Reading antibody edits against an Asp23/Gls24 family protein

The target was an Asp23/Gls24 family envelope stress response protein from Lachnospiraceae, possibly a single domain of it: MNTNEAKNIGEIYIADEVVSAVAGLAALEVEGVKAVAGKPSENFNSKHAYKKVKVQVVGAFVYVDMSVDIKYGYSIPKVTRQIQEKVITALQNMIGLTCKEVNVRVVVAPDVV

The starting antibody Fv, with its heavy chain (HC) and light chain (LC) each numbered sequentially, was: VH: DVQLQESGPSLVKPSQTLSLTCSVTGDSISRSAYSWIRKFPGNRLEYMGFVLGDVSIIYNPSLKSRISITRDTSKNQYYLDLNSVTTEDTATYYCANVFKLYWGQGTLVTVSA VL: DIVLTQSPATLSVTPGNSVSLSCRASQSINTNLHWYQQKSHESPRLLIKYASELASGIPSRFSGSGSGTDFTLSINSVETEDFGMYFCQQEHNFRMTFGGGTKLEIK

Folding the sequences together gives this model.
């Protein structure tokens, strides 16, 4: 299969699995993120957890839903905002999709600082 | 903390397969995205392919008929095979982390009879 | 593919002076543009990410600006260790492309 540039919203050759992987890997780049998955019940230690981030692509737009495990001692609001920013940037820059939502569920509660 | 090191033969004969290894330390290759990039004499740079964790391999279309990128998560390594090389494939070959935007040290491969 | 055109090809400068290097994209890439320095026999070193964000450990005399199609790398008061090649990079649609480079050399 050729990499037929996913340049526009109507001709996306990039599977939803790739979109999910970009979103999940972008979240893993954020300081304080221990693990990423699609839902709280998933095995966060699985090498496949990050690519199970839920995505829904509608035209040029995408909705993202993920669950994250955050390292002890990090601020949930700050880490969550950084995740959203990283995911939005990665999907726009690498795939050309505009995020409508990036929903982040934290499964481990850090200390209040 | 993440380090990338390319390894493989420095001399390859025309029509043979160029095979290189990217060894990653300091993080799991399943947690990030990597690319193979080469720099020709004269300083022109060309990406060869993208690897998104352990999910997708996305090749530069100009190389698609000759290139294979594989991985071994147990060894934390990516591999590049470039078939049917000619002297025009003489270059310094790098692996690079796509999100952190840093590169290995590179390995010069000369294609010569 | 998105073509990145760097100018000038070579820039000669006396240490202590300031310079600006240009990278122009053939279509808008918003701020998805990164700058690297590469000295002889070394790996590329990230200077600026996303057009204007200074990379960790990079001296503040380096700065980046621009968006859309026109991007600039500025070096305020060039030091002797700054001589070498500079190139820009983008990765829209998994089609990573690079500029042709600007060689910064001593005048």
């Amino acid at each position: 299969m050729n990499t037929n540039e996913a340049k526009n919203i109507g001709e996306i050759y990039i599977a939803d699995e790739v979109v999910s992987a970009v979103a999940g890997l972008a979240a893993l780049e954020v300081e304080g993120v221990k693990a990423v998955a699609g839902k709280p019940s998933e095995n966060f230690n699985s090498k496949h957890a990050y690519k199970k981030v839920k995505v829904q692509v509608v035209g040029a737009f995408v909705y993202v839903d993920m669950s994250v495990d955050i390292k002890y001692g990090y601020s949930i609001p700050k880490v969550t905002r950084q995740i959203q920013e990283k995911v939005i940037t990665a999907l726009q820059n690498m795939i050309g999709l505009t995020c409508k939502e990036v929903n982040v569920r934290v499964v481990v509660a850090p200390d209040v600082v | 903390d993440v380090q990338l090191q390319e390894s493989g033969p420095s001399l390859v004969k025309p029509s043979q397969t160029l095979s290189l290894t990217c060894s990653v330390t300091g993080d799991s290759i399943s947690r990030s995205a990597y690319s193979w990039i080469r720099k020709f004499p004269g300083n022109r740079l060309e990406y060869m392919g993208f690897v998104l964790g352990d999910v997708s391999i996305i090749y530069n279309p100009s190389l698609k008929s000759r290139i294979s990128i594989t991985r071994d998560t147990s060894k934390n390594q990516y591999y590049l095979d470039l078939n049917s090389v000619t002297t025009e494939d003489t270059a310094t070959y790098y692996c690079a982390n796509v999100f952190k935007l840093y590169w290995g040290q590179g390995t010069l491969v000369t294609v010569s009879a | 593919d998105i073509v990145l055109t760097q100018s000038p090809a070579t820039l000669s400068v006396t240490p202590g002076n300031s310079v600006s290097l240009s990278c122009r994209a053939s279509q808008s890439i918003n701020t998805n543009l990164h700058w690297y320095q590469q000295k002889s026999h070394e790996s590329p070193r990230l200077l600026i990410k996303y057009a204007s964000e200074l990379a960790s450990g990079i001296p503040s005399r380096f700065s980046g600006s621009g968006s859309g199609t026109d991007f600039t790398l500025s070096i305020n008061s060039v030091e002797t260790e700054d001589f070498g090649m500079y190139f820009c990079q983008q990765e829209h649609n998994f089609r990573m492309t690079f500029g042709g480079g600007t060689k910064l050399e001593i005048k």

All structures and binding outcomes here were predicted by computation, and none was measured.

The first design carried LC N93L, and computed binding stayed about level with the start. In CDR-L3, the asparagine had made a backbone-to-backbone hydrogen bond with target M94. Leucine kept that bond, which needs no particular side chain, and added packing against target I12 and I95. The extra hydrophobic contact brought no evident benefit, and the start remained the running best.

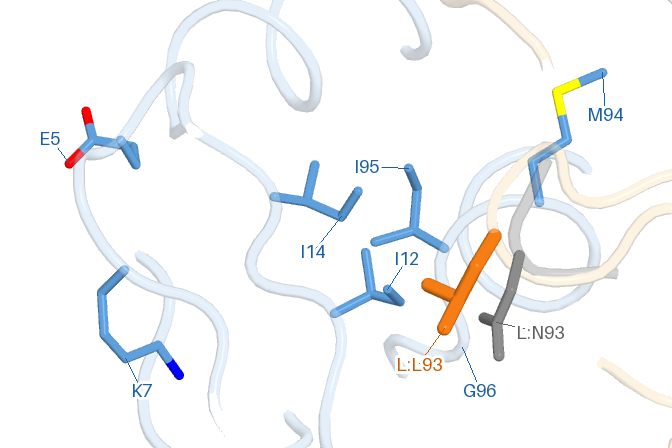
LC N93L is shown near target I12, I14, M94 and I95, with the old side chain in gray, the new one in orange and target residues in blue. Only one of the repeated predictions is pictured each time, with dashes for its possible hydrogen bonds; a bond that most other predictions lack is treated as absent in the text.

HC R31K, in CDR-H1, was predicted to impair binding. Arginine had packed on target L28 and hydrogen-bonded to the backbone of target K34, whereas lysine only grazed target L25 and E29. Since both residues are positive, the difference probably lay in arginine's longer reach and broad guanidinium group. Arginine was retained.

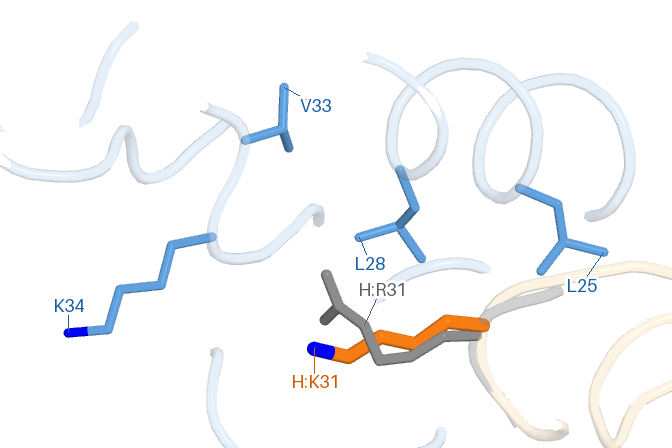
HC R31K is shown with target L25, L28, V33 and K34.

With HC F99Y, computed binding went down. This CDR-H3 phenylalanine lay against target L25, A26, E29 and M94, a largely hydrophobic helical surface. Tyrosine preserved that packing and added a hydrogen bond to the backbone of target V22, while HC L52 gained contact with target L25. The contacts alone did not explain the decline, though burying a hydroxyl may have cost more than its new bond repaid. The edit was dropped.

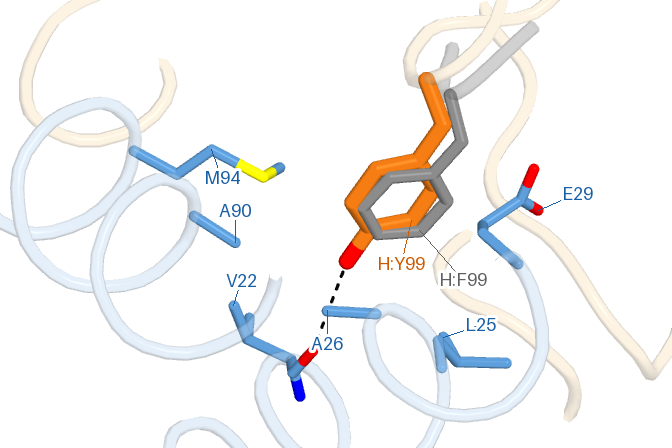
HC F99Y is shown among target V22, L25, A26, E29, A90 and M94.

The next design combined HC S32G, F99W and K100E, and it underperformed badly in silico. No reliable pose emerged, so only the old contacts offered clues. HC S32 had hydrogen-bonded to target E29, and HC K100 had formed a salt bridge with it. Glycine removed the hydroxyl, glutamate reversed the charge, and tryptophan enlarged a ring that was already well packed. Any of these could have contributed, and none was kept.

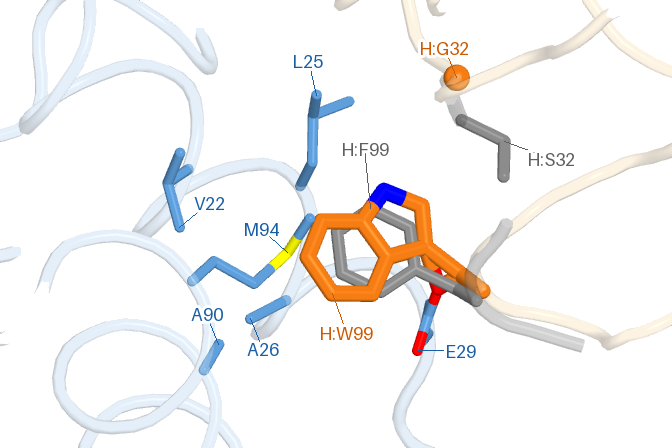
HC F99W and S32G are shown with target V22, L25, A26, E29 and M94.

HC D54G, I58L and F99L together were expected to reduce affinity sharply, and the complex could not be modelled with confidence. In CDR-H2, D54 had hydrogen-bonded to target Y50 and paired with the charge of target K51, while I58 had no consistent contact. Losing the carboxylate or the aromatic ring at HC 99 was a plausible cause, but the effects could not be separated. The running best stood.

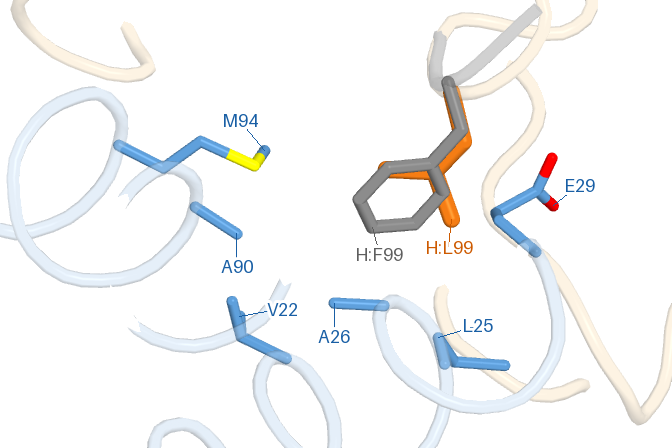
HC F99L, with the variant laid onto the earlier design's pose, is shown beside target L25, A26, E29 and M94.

Pairing LC N32Q with E91D lowered computed binding. Glutamine in CDR-L1 packed on target N93 as asparagine had, and aspartate in CDR-L3 stayed at the fringe of target N93 and M94 as glutamate had. These nearly unchanged contacts gave no explanation for the result, and both edits were set aside.

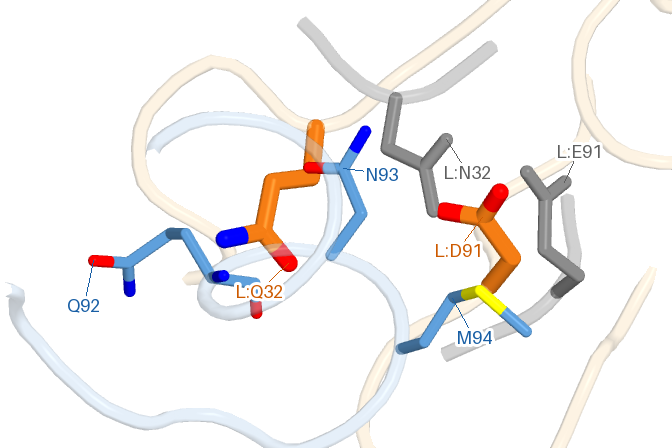
LC N32Q and E91D are shown with target Q92, N93 and M94.

A design with HC S30F, HC S32Y and LC F94W was predicted to impair binding severely, and its pose was too uncertain to interpret. HC S30 had only brushed target L25 and Y50, HC S32 had bonded to target E29, and LC F94 had nestled among target I14, V18, M94 and I95. Every edit added bulk, so crowding was a reasonable suspicion, although its location was unknown. All were discarded.

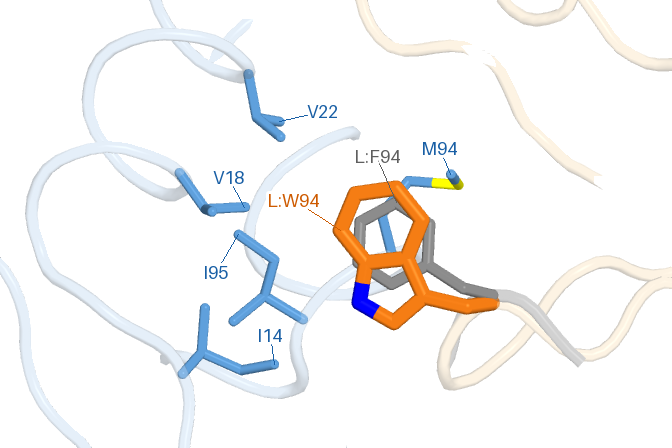
LC F94W is shown with target I14, V18, V22, M94 and I95.

LC Y50N with E91I outperformed the running best in silico. The CDR-L2 tyrosine had packed on target T89, while asparagine made only glancing contact with target T89 and N93. Isoleucine packed on target M94, which glutamate had scarcely reached. Replacing a charge with a hydrocarbon beside methionine makes chemical sense, but neither edit was tested alone. The gain came even though HC R31 lost its hydrogen bond to target K34 and HC K100 lost its salt bridge to target E29. This design became the running best.

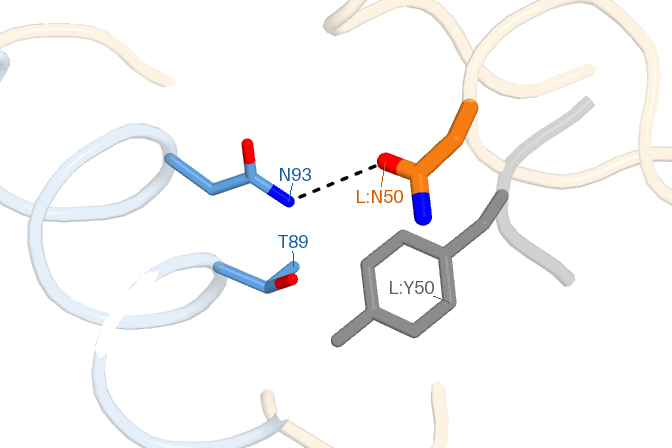
LC Y50N is shown beside target T89 and N93.

Computed binding fell when HC F50L, HC V55L and LC R95I were added. HC 50 still packed on target M94. At HC 55 in CDR-H2, valine had touched target E17, A21, Y50 and K51, but leucine kept only E17 and K51. LC I95 gave up arginine's salt bridge with target E11. Together these changes apparently outweighed new packing of HC L52 on target V22 and L25, so the edits were not carried forward.

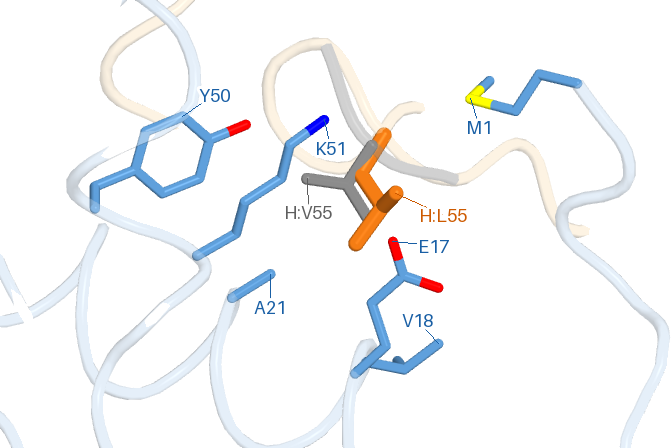
HC V55L is shown with target E17, V18, A21, Y50 and K51.

HC S32E was expected to reduce affinity. Serine's hydrogen bond to target E29 disappeared, and glutamate made only marginal contact with target L25 and E29. A small hydroxyl can donate a hydrogen bond to a carboxylate, whereas a second carboxylate tends to repel it. Because this edit stood alone, it gave direct support for keeping serine.

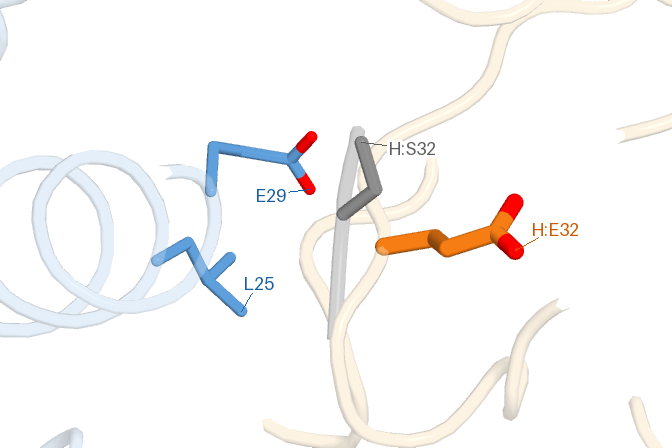
HC S32E is shown near target L25 and E29.

Combining HC R31K, HC F99V and LC N32R sent computed binding far down and left no trustworthy pose. In the running best, HC R31 had packed on target L28, HC F99 had covered the surface around target L25 and M94, and LC N32 had hydrogen-bonded to target N93. The lysine edit had already fared poorly alone. Valine probably left hydrophobic surface uncovered, and arginine may have been too long for the asparagine's site. None was adopted.

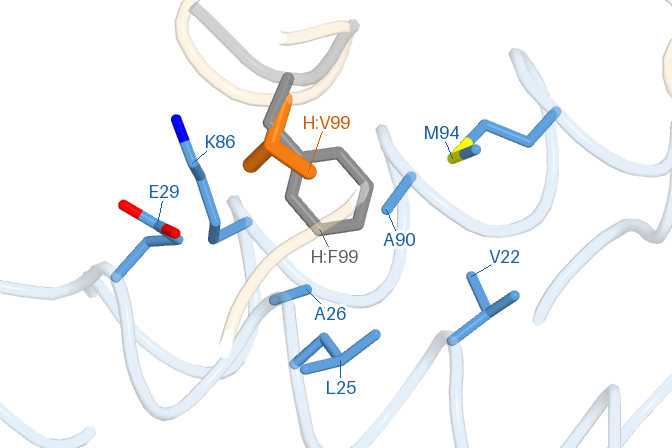
HC F99V is shown with target V22, L25, A26, E29, A90 and M94.

HC S30D, V55M and K100R together were predicted to improve binding. Aspartate, like serine, stayed at the edge of target L25 and Y50. Methionine packed on target E17, A21 and K51, giving up valine's contact with Y50. Its flexible chain may have suited this spot better than leucine, which had missed target A21. In CDR-H3, arginine formed a salt bridge with target E29, against which lysine had by then only been packing, although LC R95 lost its bridge to target E11. No single edit could be credited, and all three entered the running best.

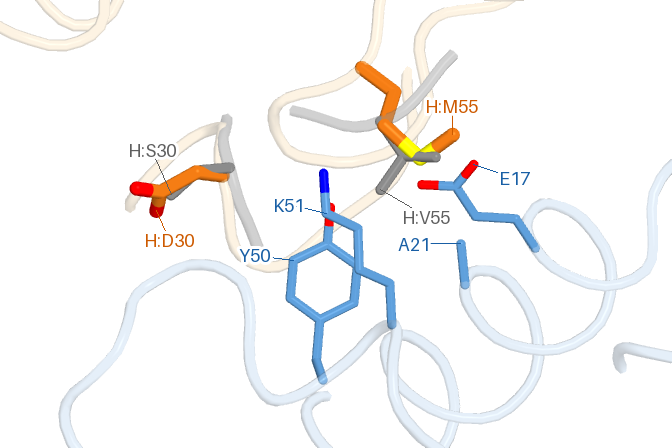
HC V55M and S30D are shown with target E17, A21, Y50 and K51.

With HC S56P, computed binding went up by a wide margin. Neither serine nor proline at this CDR-H2 position made lasting contact with the target. Packing was gained elsewhere, by HC L52 on target L25, LC I91 on target M94 and LC N93 on target I14. Proline restricts the backbone, so it may have held the loop in a shape that seated the whole Fv better. The proline joined the running best.

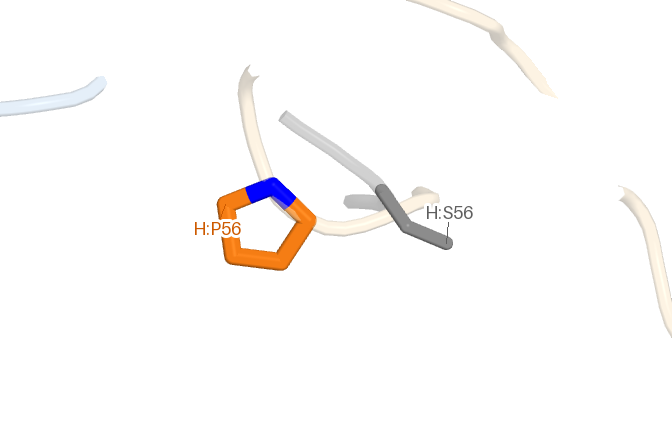
HC S56P is shown with no target residue close enough to be drawn.

HC D27A left expected affinity essentially unchanged. The CDR-H1 aspartate had sat near the like charge of target E29, and alanine had no persistent contact. Removing that apparent repulsion achieved little, perhaps because water screened it. The running best kept its aspartate.

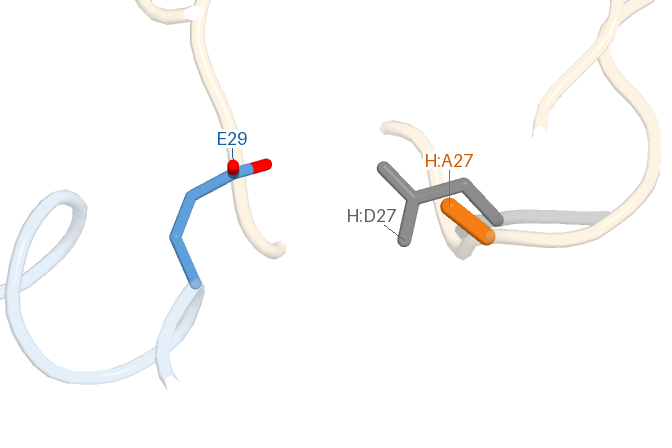
HC D27A is shown with target E29.

The HC G53L design underperformed by a large margin in silico. Glycine in CDR-H2 had barely met target L25 and Y50, whereas leucine packed on both and on target A21. LC N93 also gained contact with target I9. However, HC R31 lost its packing on target L28 and the hydrogen bonds it had by then formed with the backbone of target V33 and K34. The added side chain may have wedged the neighbouring loop away or strained a turn that needed glycine. Glycine stayed.

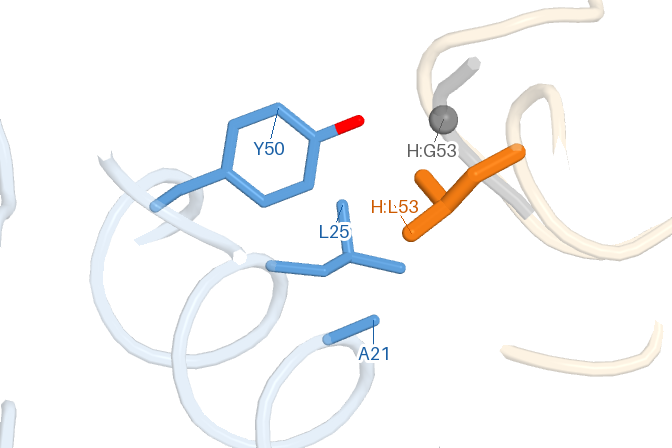
HC G53L is shown against target A21, L25 and Y50.

HC D54Y with LC N93Y performed about as well in silico as the running best. HC Y54 gave up aspartate's side-chain hydrogen bonds to target H48 and Y50 and its salt bridge to target K51. It packed on target K47 instead and kept the backbone bond to target Y50, which HC L52 and M55 now also bonded. LC Y93 traded packing on target I14 for I95 and lost a backbone bond to I95, while keeping the one to target M94. Gains and losses may have cancelled, and the running best was unchanged.

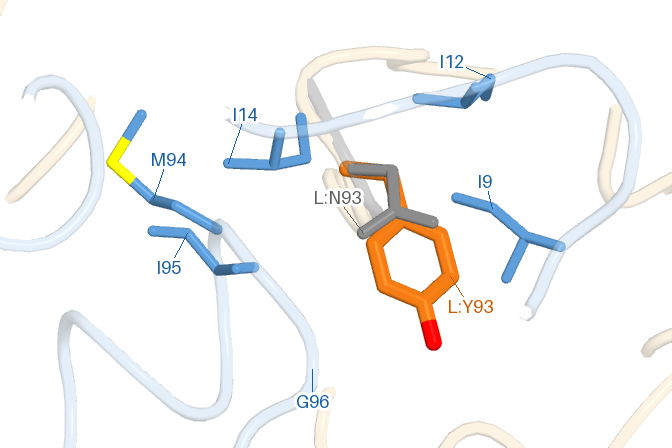
LC N93Y is shown with target I12, I14, M94 and I95.

HC S32L with LC N93G was expected to reduce affinity greatly. Leucine lost serine's hydrogen bond and packing with target E29. Glycine kept the backbone bond to target M94 but lost the contacts with target I14 and I95. HC L52 also came off target L25, and HC D27 no longer lay close to target E29. The serine's loss fitted earlier results, though a floppier CDR-L3 could have shared the blame. Neither edit was kept.

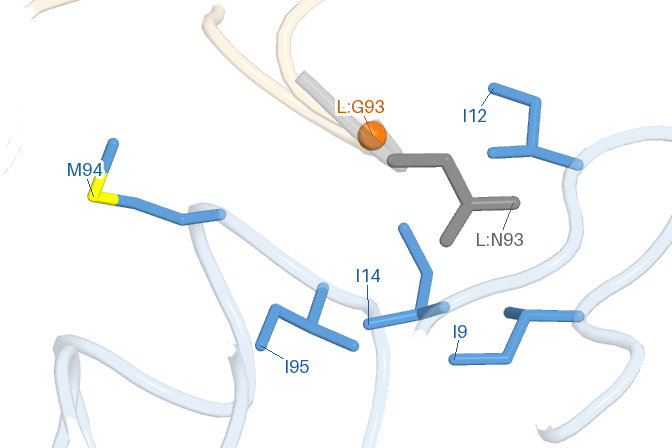
LC N93G is shown with target I9, I12, I14, M94 and I95.

The best design overall was the one completed by HC S56P. It carried HC S30D, V55M, S56P and K100R with LC Y50N and E91I, had a confidently modelled interface, and was predicted to bind far better than the start.

Its sequence was: VH: DVQLQESGPSLVKPSQTLSLTCSVTGDSIDRSAYSWIRKFPGNRLEYMGFVLGDMPIIYNPSLKSRISITRDTSKNQYYLDLNSVTTEDTATYYCANVFRLYWGQGTLVTVSA VL: DIVLTQSPATLSVTPGNSVSLSCRASQSINTNLHWYQQKSHESPRLLIKNASELASGIPSRFSGSGSGTDFTLSINSVETEDFGMYFCQQIHNFRMTFGGGTKLEIK

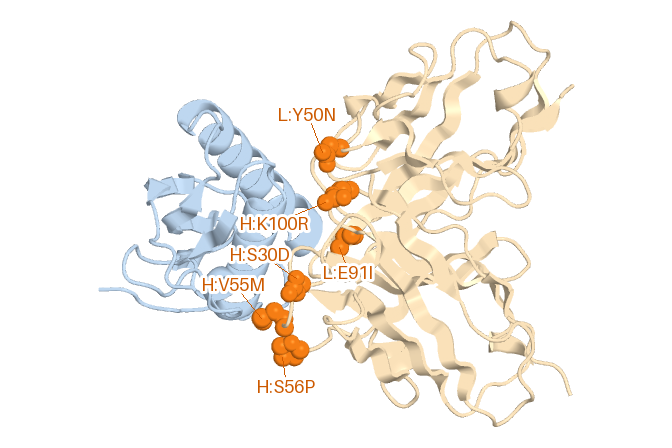
The whole final complex is shown with the target in pale blue, the binder in pale orange and the side chains that differ from the start as orange spheres.

The predictions favored hydrophobic cover for the target's helical face, especially V18, V22, L25, M94 and I95. HC F50, L52, V98 and F99 and LC I91 and F94 supplied it, with HC M55 lying over target A21 nearby. Phenylalanine was preferred at HC 99, where even an added hydroxyl lowered computed binding. In CDR-H2, the predictions favored glycine at HC 53 and proline at HC 56, probably for loop shape.

Around that core, the favored pattern was a small hydroxyl at HC 32 and arginine at HC 100 facing target E29, arginine at HC 31 reaching target L28 and the V33 and K34 backbone, and asparagines at LC 32 and 50 bonding to target N93. HC D54 complemented target Y50 and K51 but appeared replaceable, and LC 93 tolerated larger side chains while its backbone held target M94. Support for HC M55 and R100 and for LC N32, N50, I91 and F94 came only from combined edits. The predictions argued against lysine at HC 31, bulk at HC 53, acidic or large residues at HC 32, and assuming that an added contact makes a better design.